Substitutions in a minibinder against a bacterial four helix bundle protein

Target, a four helix bundle protein from bacteria: MQDFKKLLVWQKSFDFVSAIYQHTAMYPSEEKYALISQTRRAVISISNNIAEGCGRFTQNDLVHFLQMSLGSANEVENCLLIANSLKYLSDENMNELNDRNTEIRKMMLSLIDKIRKGN

Starting binder, 65 residues: RKYDFLTDQDIKDLRSLFRLHRKGPPKGFSSFLGSEEYAKYKKSDNISFDEAFDAYLEFLKKPPQ

Folding the sequences together gives this model.
């Protein structure tokens, strides 16, 4: 299967990890083991699930892991919306992060579609 | 604790991502690769994985670009 390190979607998810860690570091410290940890775990899972899928032999397994990565991206969106509603994250920063998350989600959906059509 | 904004689990997760790239930071870390923190360590004759990872953690302390 593909070397995941050369996939554009994986590369963008890696840079997104850095942005999430930097932004969540500015949240109130009482969220350290709550919203901060939940958001960080979800964004790490986006990258990890892409890498896991690329290491599999079957296309069904690859699609399975890409679908799990989509679930992690949905969790990131939910966490960002919660942070914005609690005023930890400005409207502008929330929109910028969600735009990046949506781009990653769309790239994963396109990849899944290509795999399914090639089957 | 040197990095108060990170839990022990955060450090484990980030270190695991760094292990995917044996010869330095992953190419997907483009913001870090262009940072002063990385440039400082790139000039060193004794750059190791641990030193590069510490530079990345220092980069994460800064506000988002």
């Amino acid at each position: 299967m593909q070397d995941f390190k050369k996939l554009l979607v994986w590369q963008k998810s890696f840079d997104f990890v850095s942005a999430i860690y930097q932004h969540t570091a500015m949240y109130p410290s009482e969220e350290k083991y709550a919203l901060i940890s939940q958001t960080r775990r979800a964004v790490i899972s986006i990258s990890n699930n892409i890498a896991e899928g690329c290491g599999r032999f079957t296309q069904n397994d690859l699609v399975h892991f890409l679908q799990m990565s989509l679930g992690s991206a949905n969790e990131v969106e939910n966490c960002l919306l919660i942070a914005n509603s609690l005023k930890y994250l400005s409207d502008e920063n929330m929109n910028e992060l969600n735009d990046r998350n949506t781009e990653i989600r769309k790239m994963m959906l396109s990849l899944i579609d290509k795999i399914r059509k090639g089957n | 604790r040197k990095y108060d904004f990170l839990t022990d689990q955060d450090i484990k997760d980030l270190r695991s991502l760094f292990r995917l790239h044996r010869k330095g930071p992953p190419k997907g870390f483009s913001s870090f690769l262009g940072s002063e923190e990385y440039a400082k360590y790139k000039k060193s004759d004794n750059i190791s994985f641990d030193e590069a990872f510490d530079a990345y953690l220092e980069f994460l302390k800064k506000p988002p670009q």

All structures here are predicted, and every binding outcome is computed from them rather than measured.

1. All told, the p.Phe29Tyr variant is predicted to bind more strongly than the starting design. In a binder loop, Phe29 rests against target Phe14, whereas Tyr29 only grazes target Gln11 and Asp15. Binder Tyr56 picks up contact with Phe14, while binder Gly28 loses its backbone hydrogen bond to Asp15. The added hydroxyl may suit those polar neighbours, though the contacts give no clear reason for the gain. Tyr29 carries forward.

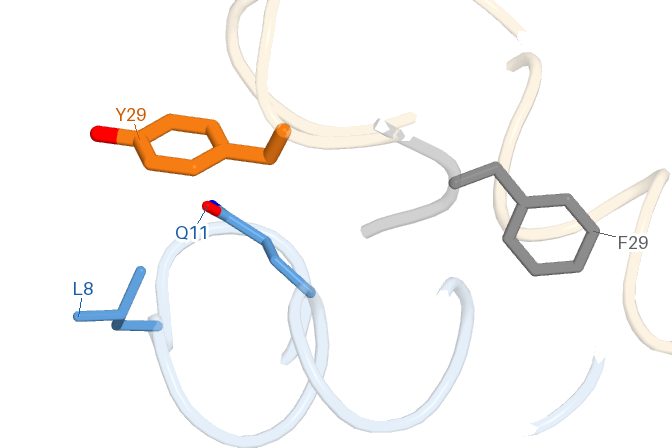
p.Phe29Tyr near target Leu8 and Gln11, with the old binder laid onto the new pose (old side chain gray, new orange, target residues blue). In every panel, a dashed line is a polar contact in that particular model; the discussion ignores those that don't recur across predictions.

2. After p.Leu17Gln, the binder is expected to show a large loss in affinity relative to the best design so far. Leu17, in binder helix 1, sits against target Phe14, Val17 and Ser47; with Gln there, no reliable complex emerges. A polar amide is probably a poor match for this largely hydrophobic patch. Leu17 stays.

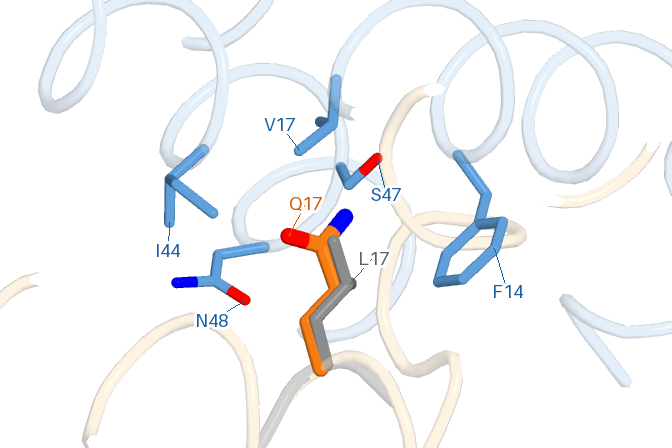
p.Leu17Gln laid onto the earlier pose, with target Phe14, Val17, Ile44, Ser47 and Asn48.

3. The short version for p.Phe59Gln: much worse predicted binding. Both residues, in binder helix 3, make the same backbone hydrogen bond to target Gln22, so the contacts don't explain the drop. The phenyl ring might support the binder's own fold. Phe59 stays.

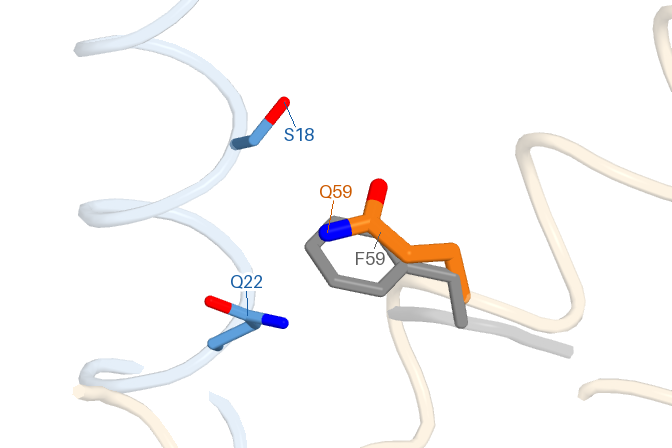
p.Phe59Gln beside target Ser18 and Gln22.

4. The p.Pro26Gly form is modelled to grip the target about as tightly as the best design so far. Binder loop residue Pro26 just brushes target Gln11, and Gly26 makes no lasting contact. Elsewhere, binder Leu17 trades target Val17 for Ile44, Tyr29 replaces Tyr56 against target Phe14, Gly28 regains its bond to target Asp15, and Leu20 leaves target Phe4. These shifts seem to balance out, and Pro26 is retained.

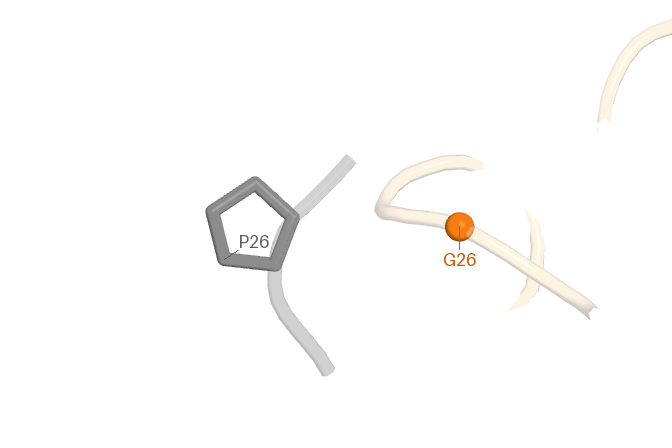
p.Pro26Gly with the old binder laid onto the new pose and no target residue close enough to draw.

5. The p.Tyr29Phe/p.Lys61Gln/p.Pro64Ala variant, set against the best design so far, is a far weaker binder in the prediction. Restoring Phe29 undoes variant 1, putting it back on target Phe14 in place of binder Tyr56. Binder position 61 has no stable target contact either way. In the tail, Ala64 keeps target Gln22 and Hist23's neighbourhood in reach but loses proline's contact with Met26. New hydrogen bonds from binder Gly28 and Ser30 to target Asp15 apparently don't compensate. The blame can't be assigned to one substitution, and none is kept.

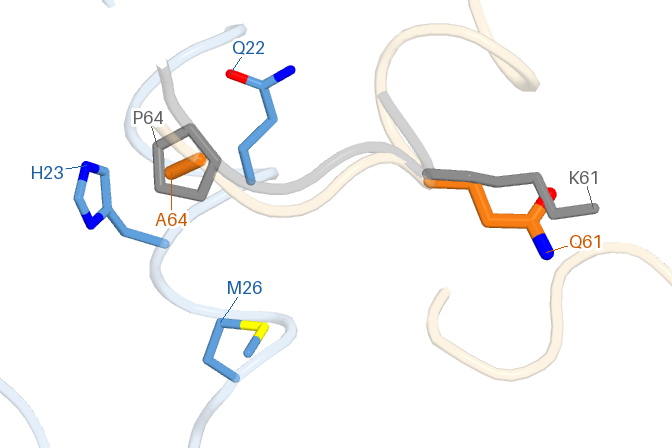
p.Pro64Ala and p.Lys61Gln, with target Gln22, His23 and Met26.

6. Against the best design so far, p.Leu14Met/p.Lys23Arg/p.Pro64Glu loses heavily on predicted affinity. Beforehand, binder Leu14 lies on target Tyr21, Lys23 skims target Lys5, and Pro64 nestles against target Gln22, His23 and Met26. Afterwards, the binder's placement is uncertain. Swapping a rigid proline for a flexible, charged glutamate could matter, but so could either helix 1 substitution. All are dropped.

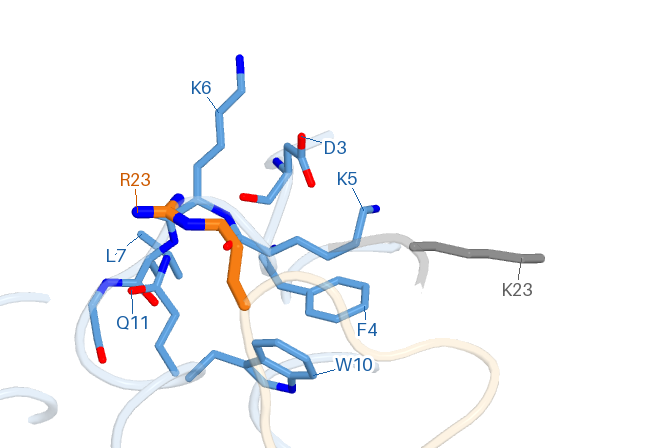
p.Lys23Arg laid onto the earlier pose, with target residues including Lys5, Leu7, Trp10 and Gln11.

7. All told, the p.Tyr29Phe/p.Phe59Tyr/p.Leu60Asn variant is computed to bind much more weakly, and it yields no dependable pose. Asn60 removes a hydrophobic helix 3 side chain that lay against target Ser18 and Tyr21, which is a plausible cost. However, the variant also reverses the favourable Tyr29 and alters the sensitive position 59, so the cause stays open. Nothing carries forward.

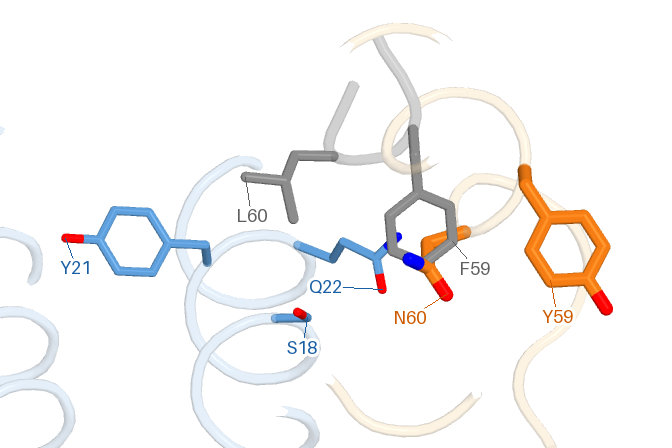
p.Leu60Asn and p.Phe59Tyr laid onto the earlier pose, with target Ser18, Tyr21 and Gln22.

8. After p.His21Phe, the binder shows a predicted gain in affinity. This helix 1 position meets target Trp10 and Phe14 both before and after. The likely difference is chemical: a nonpolar phenyl ring suits that aromatic surface better than a polar imidazole, which costs more to take out of water. Phe21 joins Tyr29 in the best design so far.

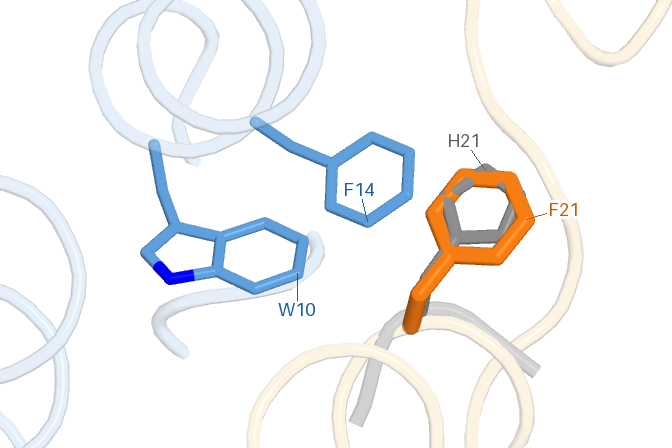
p.His21Phe against target Trp10 and Phe14.

9. The short version for p.Asp4Ala: likely no change in predicted binding. This binder loop residue hydrogen bonds to target Lys32 through its backbone, which alanine does too. The carboxylate seems dispensable, but with no gain, Asp4 stays.

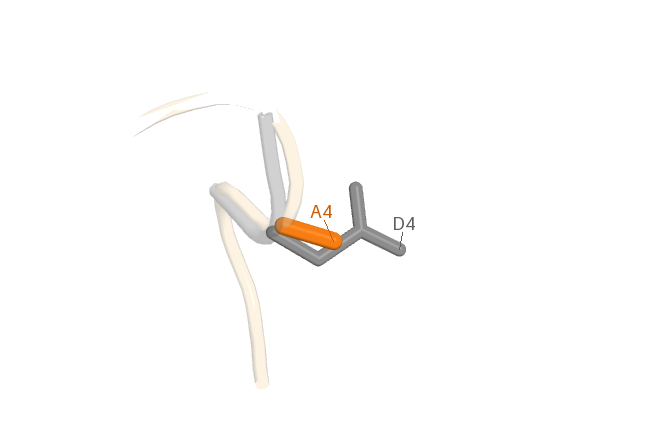
p.Asp4Ala, with no target residue close enough to draw.

10. The p.Lys23Glu form is expected to grip the target about as tightly as the best design so far. Either side chain leans on target Lys5 from binder helix 1, and binder Lys27 gains contact with target Gln11. Opposite charges could attract here, but no salt bridge appears. Lys23 stays.

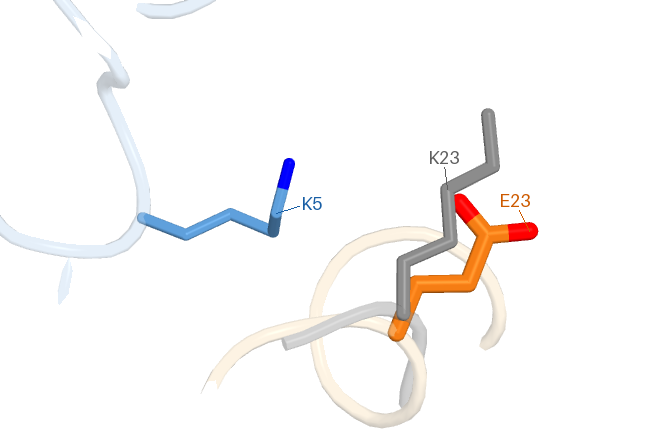
p.Lys23Glu next to target Lys5.

11. The p.Phe59Arg variant, set against the best design so far, is a much weaker predicted binder. Phe59 bonds to target Gln22 through its backbone, while the Arg variant can't be placed with confidence. As with Gln59, the loss suggests a structural job for the phenyl ring that target contacts don't reveal. Phe59 stays.

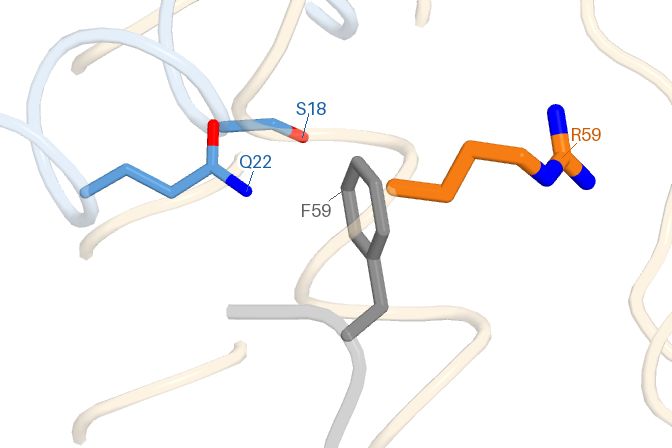
p.Phe59Arg laid onto the earlier pose, with target Ser18 and Gln22.

12. Against the best design so far, p.Tyr3Phe/p.Gly24Asn/p.Asp54Glu wins on predicted affinity. Binder positions 3 (loop) and 54 (helix 3) have no persistent target contact before or after. Loop residue Gly24 hardly reaches target Lys5, whereas Asn24 meets target Leu7 and makes a backbone hydrogen bond to Gln11. Binder Pro26 also settles onto Gln11, while Ser31 loses its hydrogen bonding to target Asp15. Asn24 makes the most visible difference, but its effect isn't isolated. All three carry forward.

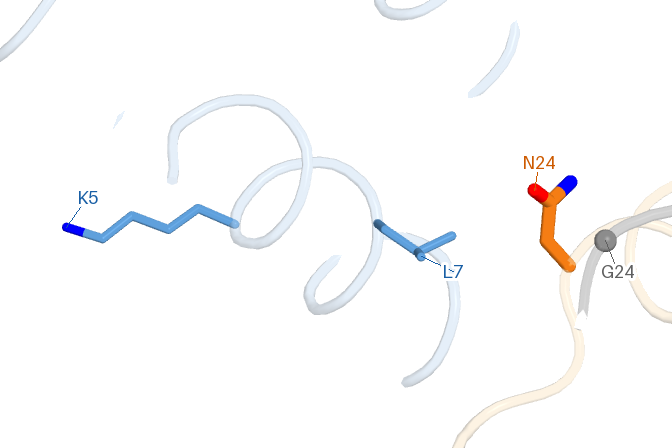
p.Gly24Asn near target Lys5 and Leu7.

13. All told, the p.Leu17Asn variant is predicted to bind more weakly. Binder Leu17 now covers target Trp10, Phe14, Val17 and Ser47. Asn17 keeps Phe14, adds Ile44 and hydrogen bonds to Ser47, but gives up Trp10 and Val17. The new bond probably can't repay the lost hydrophobic packing, in line with Gln17. Leu17 stays.

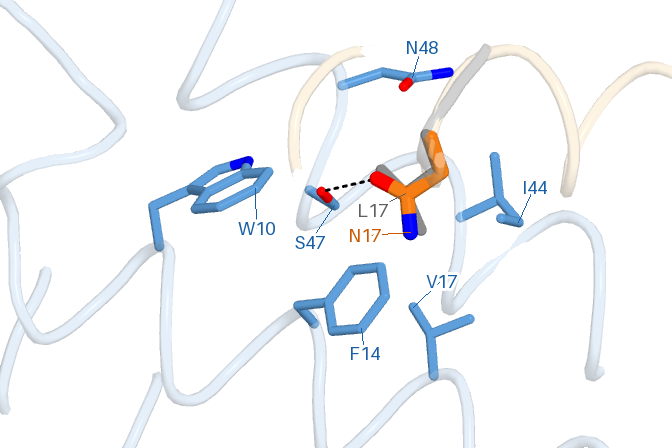
p.Leu17Asn among target Trp10, Phe14, Val17, Ile44, Ser47 and Asn48.

14. After p.Phe5Glu, the binder suffers a large computed loss in affinity. In the binder's first loop, Phe5 sits on target Ala25 and makes a backbone hydrogen bond to Arg40. Glu5 loses both and only grazes target Lys32 and Arg40, although binder Ser31 regains a hydrogen bond to target Asp15. Despite the nearby positive charges, this spot seems to need a hydrophobic anchor. Phe5 stays.

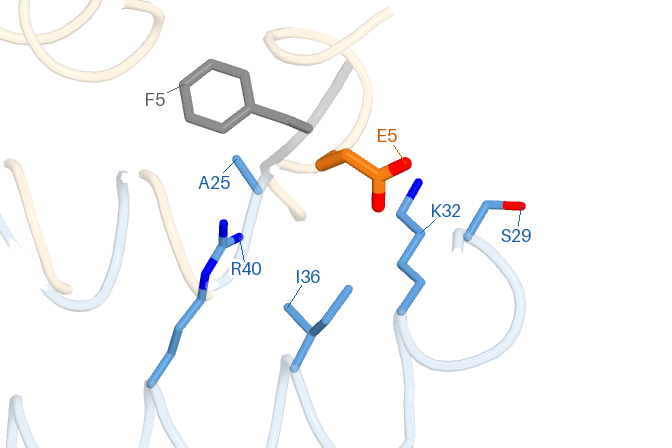
p.Phe5Glu with target Ala25, Ser29, Lys32, Ile36 and Arg40.

15. The short version for p.Thr7Val/p.Leu20Ile/p.Phe59Thr: far worse predicted binding, with no trustworthy pose. Originally, binder loop residue Thr7 contacts target Lys32 and Tyr33, Leu20 in helix 1 contacts target Trp10, and Phe59 bonds to target Gln22. Losing Phe59 could be enough, given variants 3 and 11, so this says little about Val7 or Ile20. None is kept.

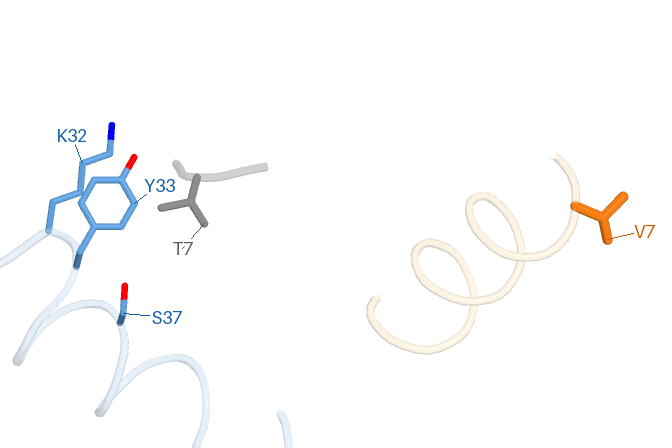
p.Thr7Val laid onto the earlier pose, with target Lys32, Tyr33 and Ser37.

16. The p.Phe21Leu form is modelled to grip the target much less tightly. Leu21 keeps target Phe14 but loses Trp10, and binder Leu17 loses Trp10 too, while Ser31 recovers its hydrogen bonding to target Asp15. Together with the His21 result, this suggests the site prefers a side chain that is both aromatic and nonpolar. Phe21 stays.

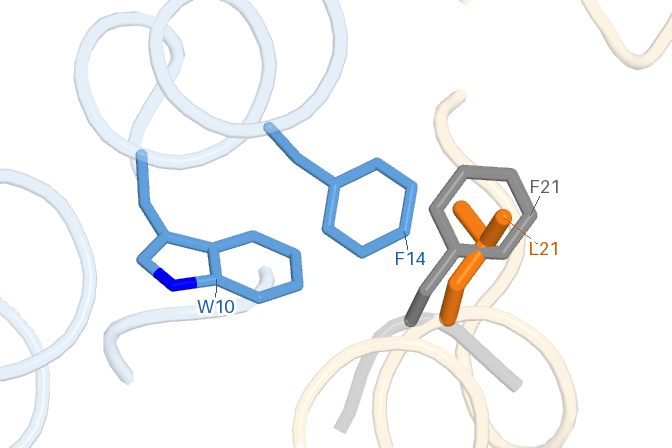
p.Phe21Leu beside target Trp10 and Phe14.

The best design overall is variant 12, carrying p.Tyr3Phe/p.His21Phe/p.Gly24Asn/p.Phe29Tyr/p.Asp54Glu. It has a confidently modelled interface and is predicted to bind far better than the start.

Final binder: RKFDFLTDQDIKDLRSLFRLFRKNPPKGYSSFLGSEEYAKYKKSDNISFDEAFEAYLEFLKKPPQ

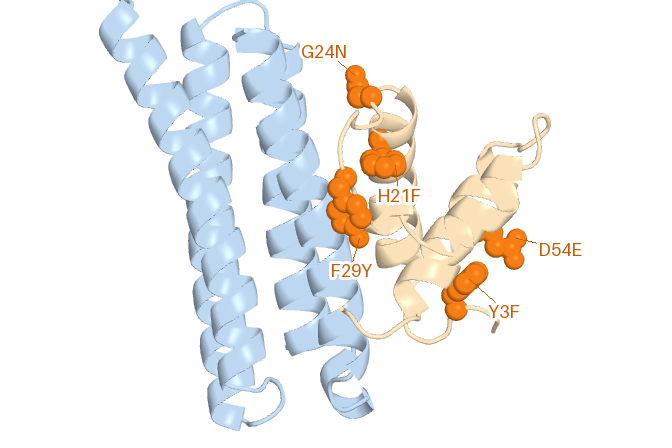
The final complex, with the target pale blue, the binder pale orange and side chains that differ from the start as orange spheres.

The predictions favor nonpolar cover over target Trp10, Phe14 and Val17, with Leu at binder position 17 and Phe at 21. They also favor Phe5 against target Ala25, Tyr over Phe at 29, and Phe at 59, even though that residue bonds to the target through its backbone. Asn24 near target Leu7 and Gln11 is supported only in combination.

Other binder contacts persist but aren't tested singly: Leu6, Leu14 and Leu60 on target Tyr21, the Asp10 salt bridge to target Arg40, the Tyr56 hydrogen bond to target Ser18, and Pro64 against target Gln22, His23 and Met26. Binder positions 4, 23 and 26 tolerate the substitutions tried. The choices to avoid, by these predictions, are polar amides at 17, Glu at 5, Leu at 21, and polar or charged replacements for Phe59.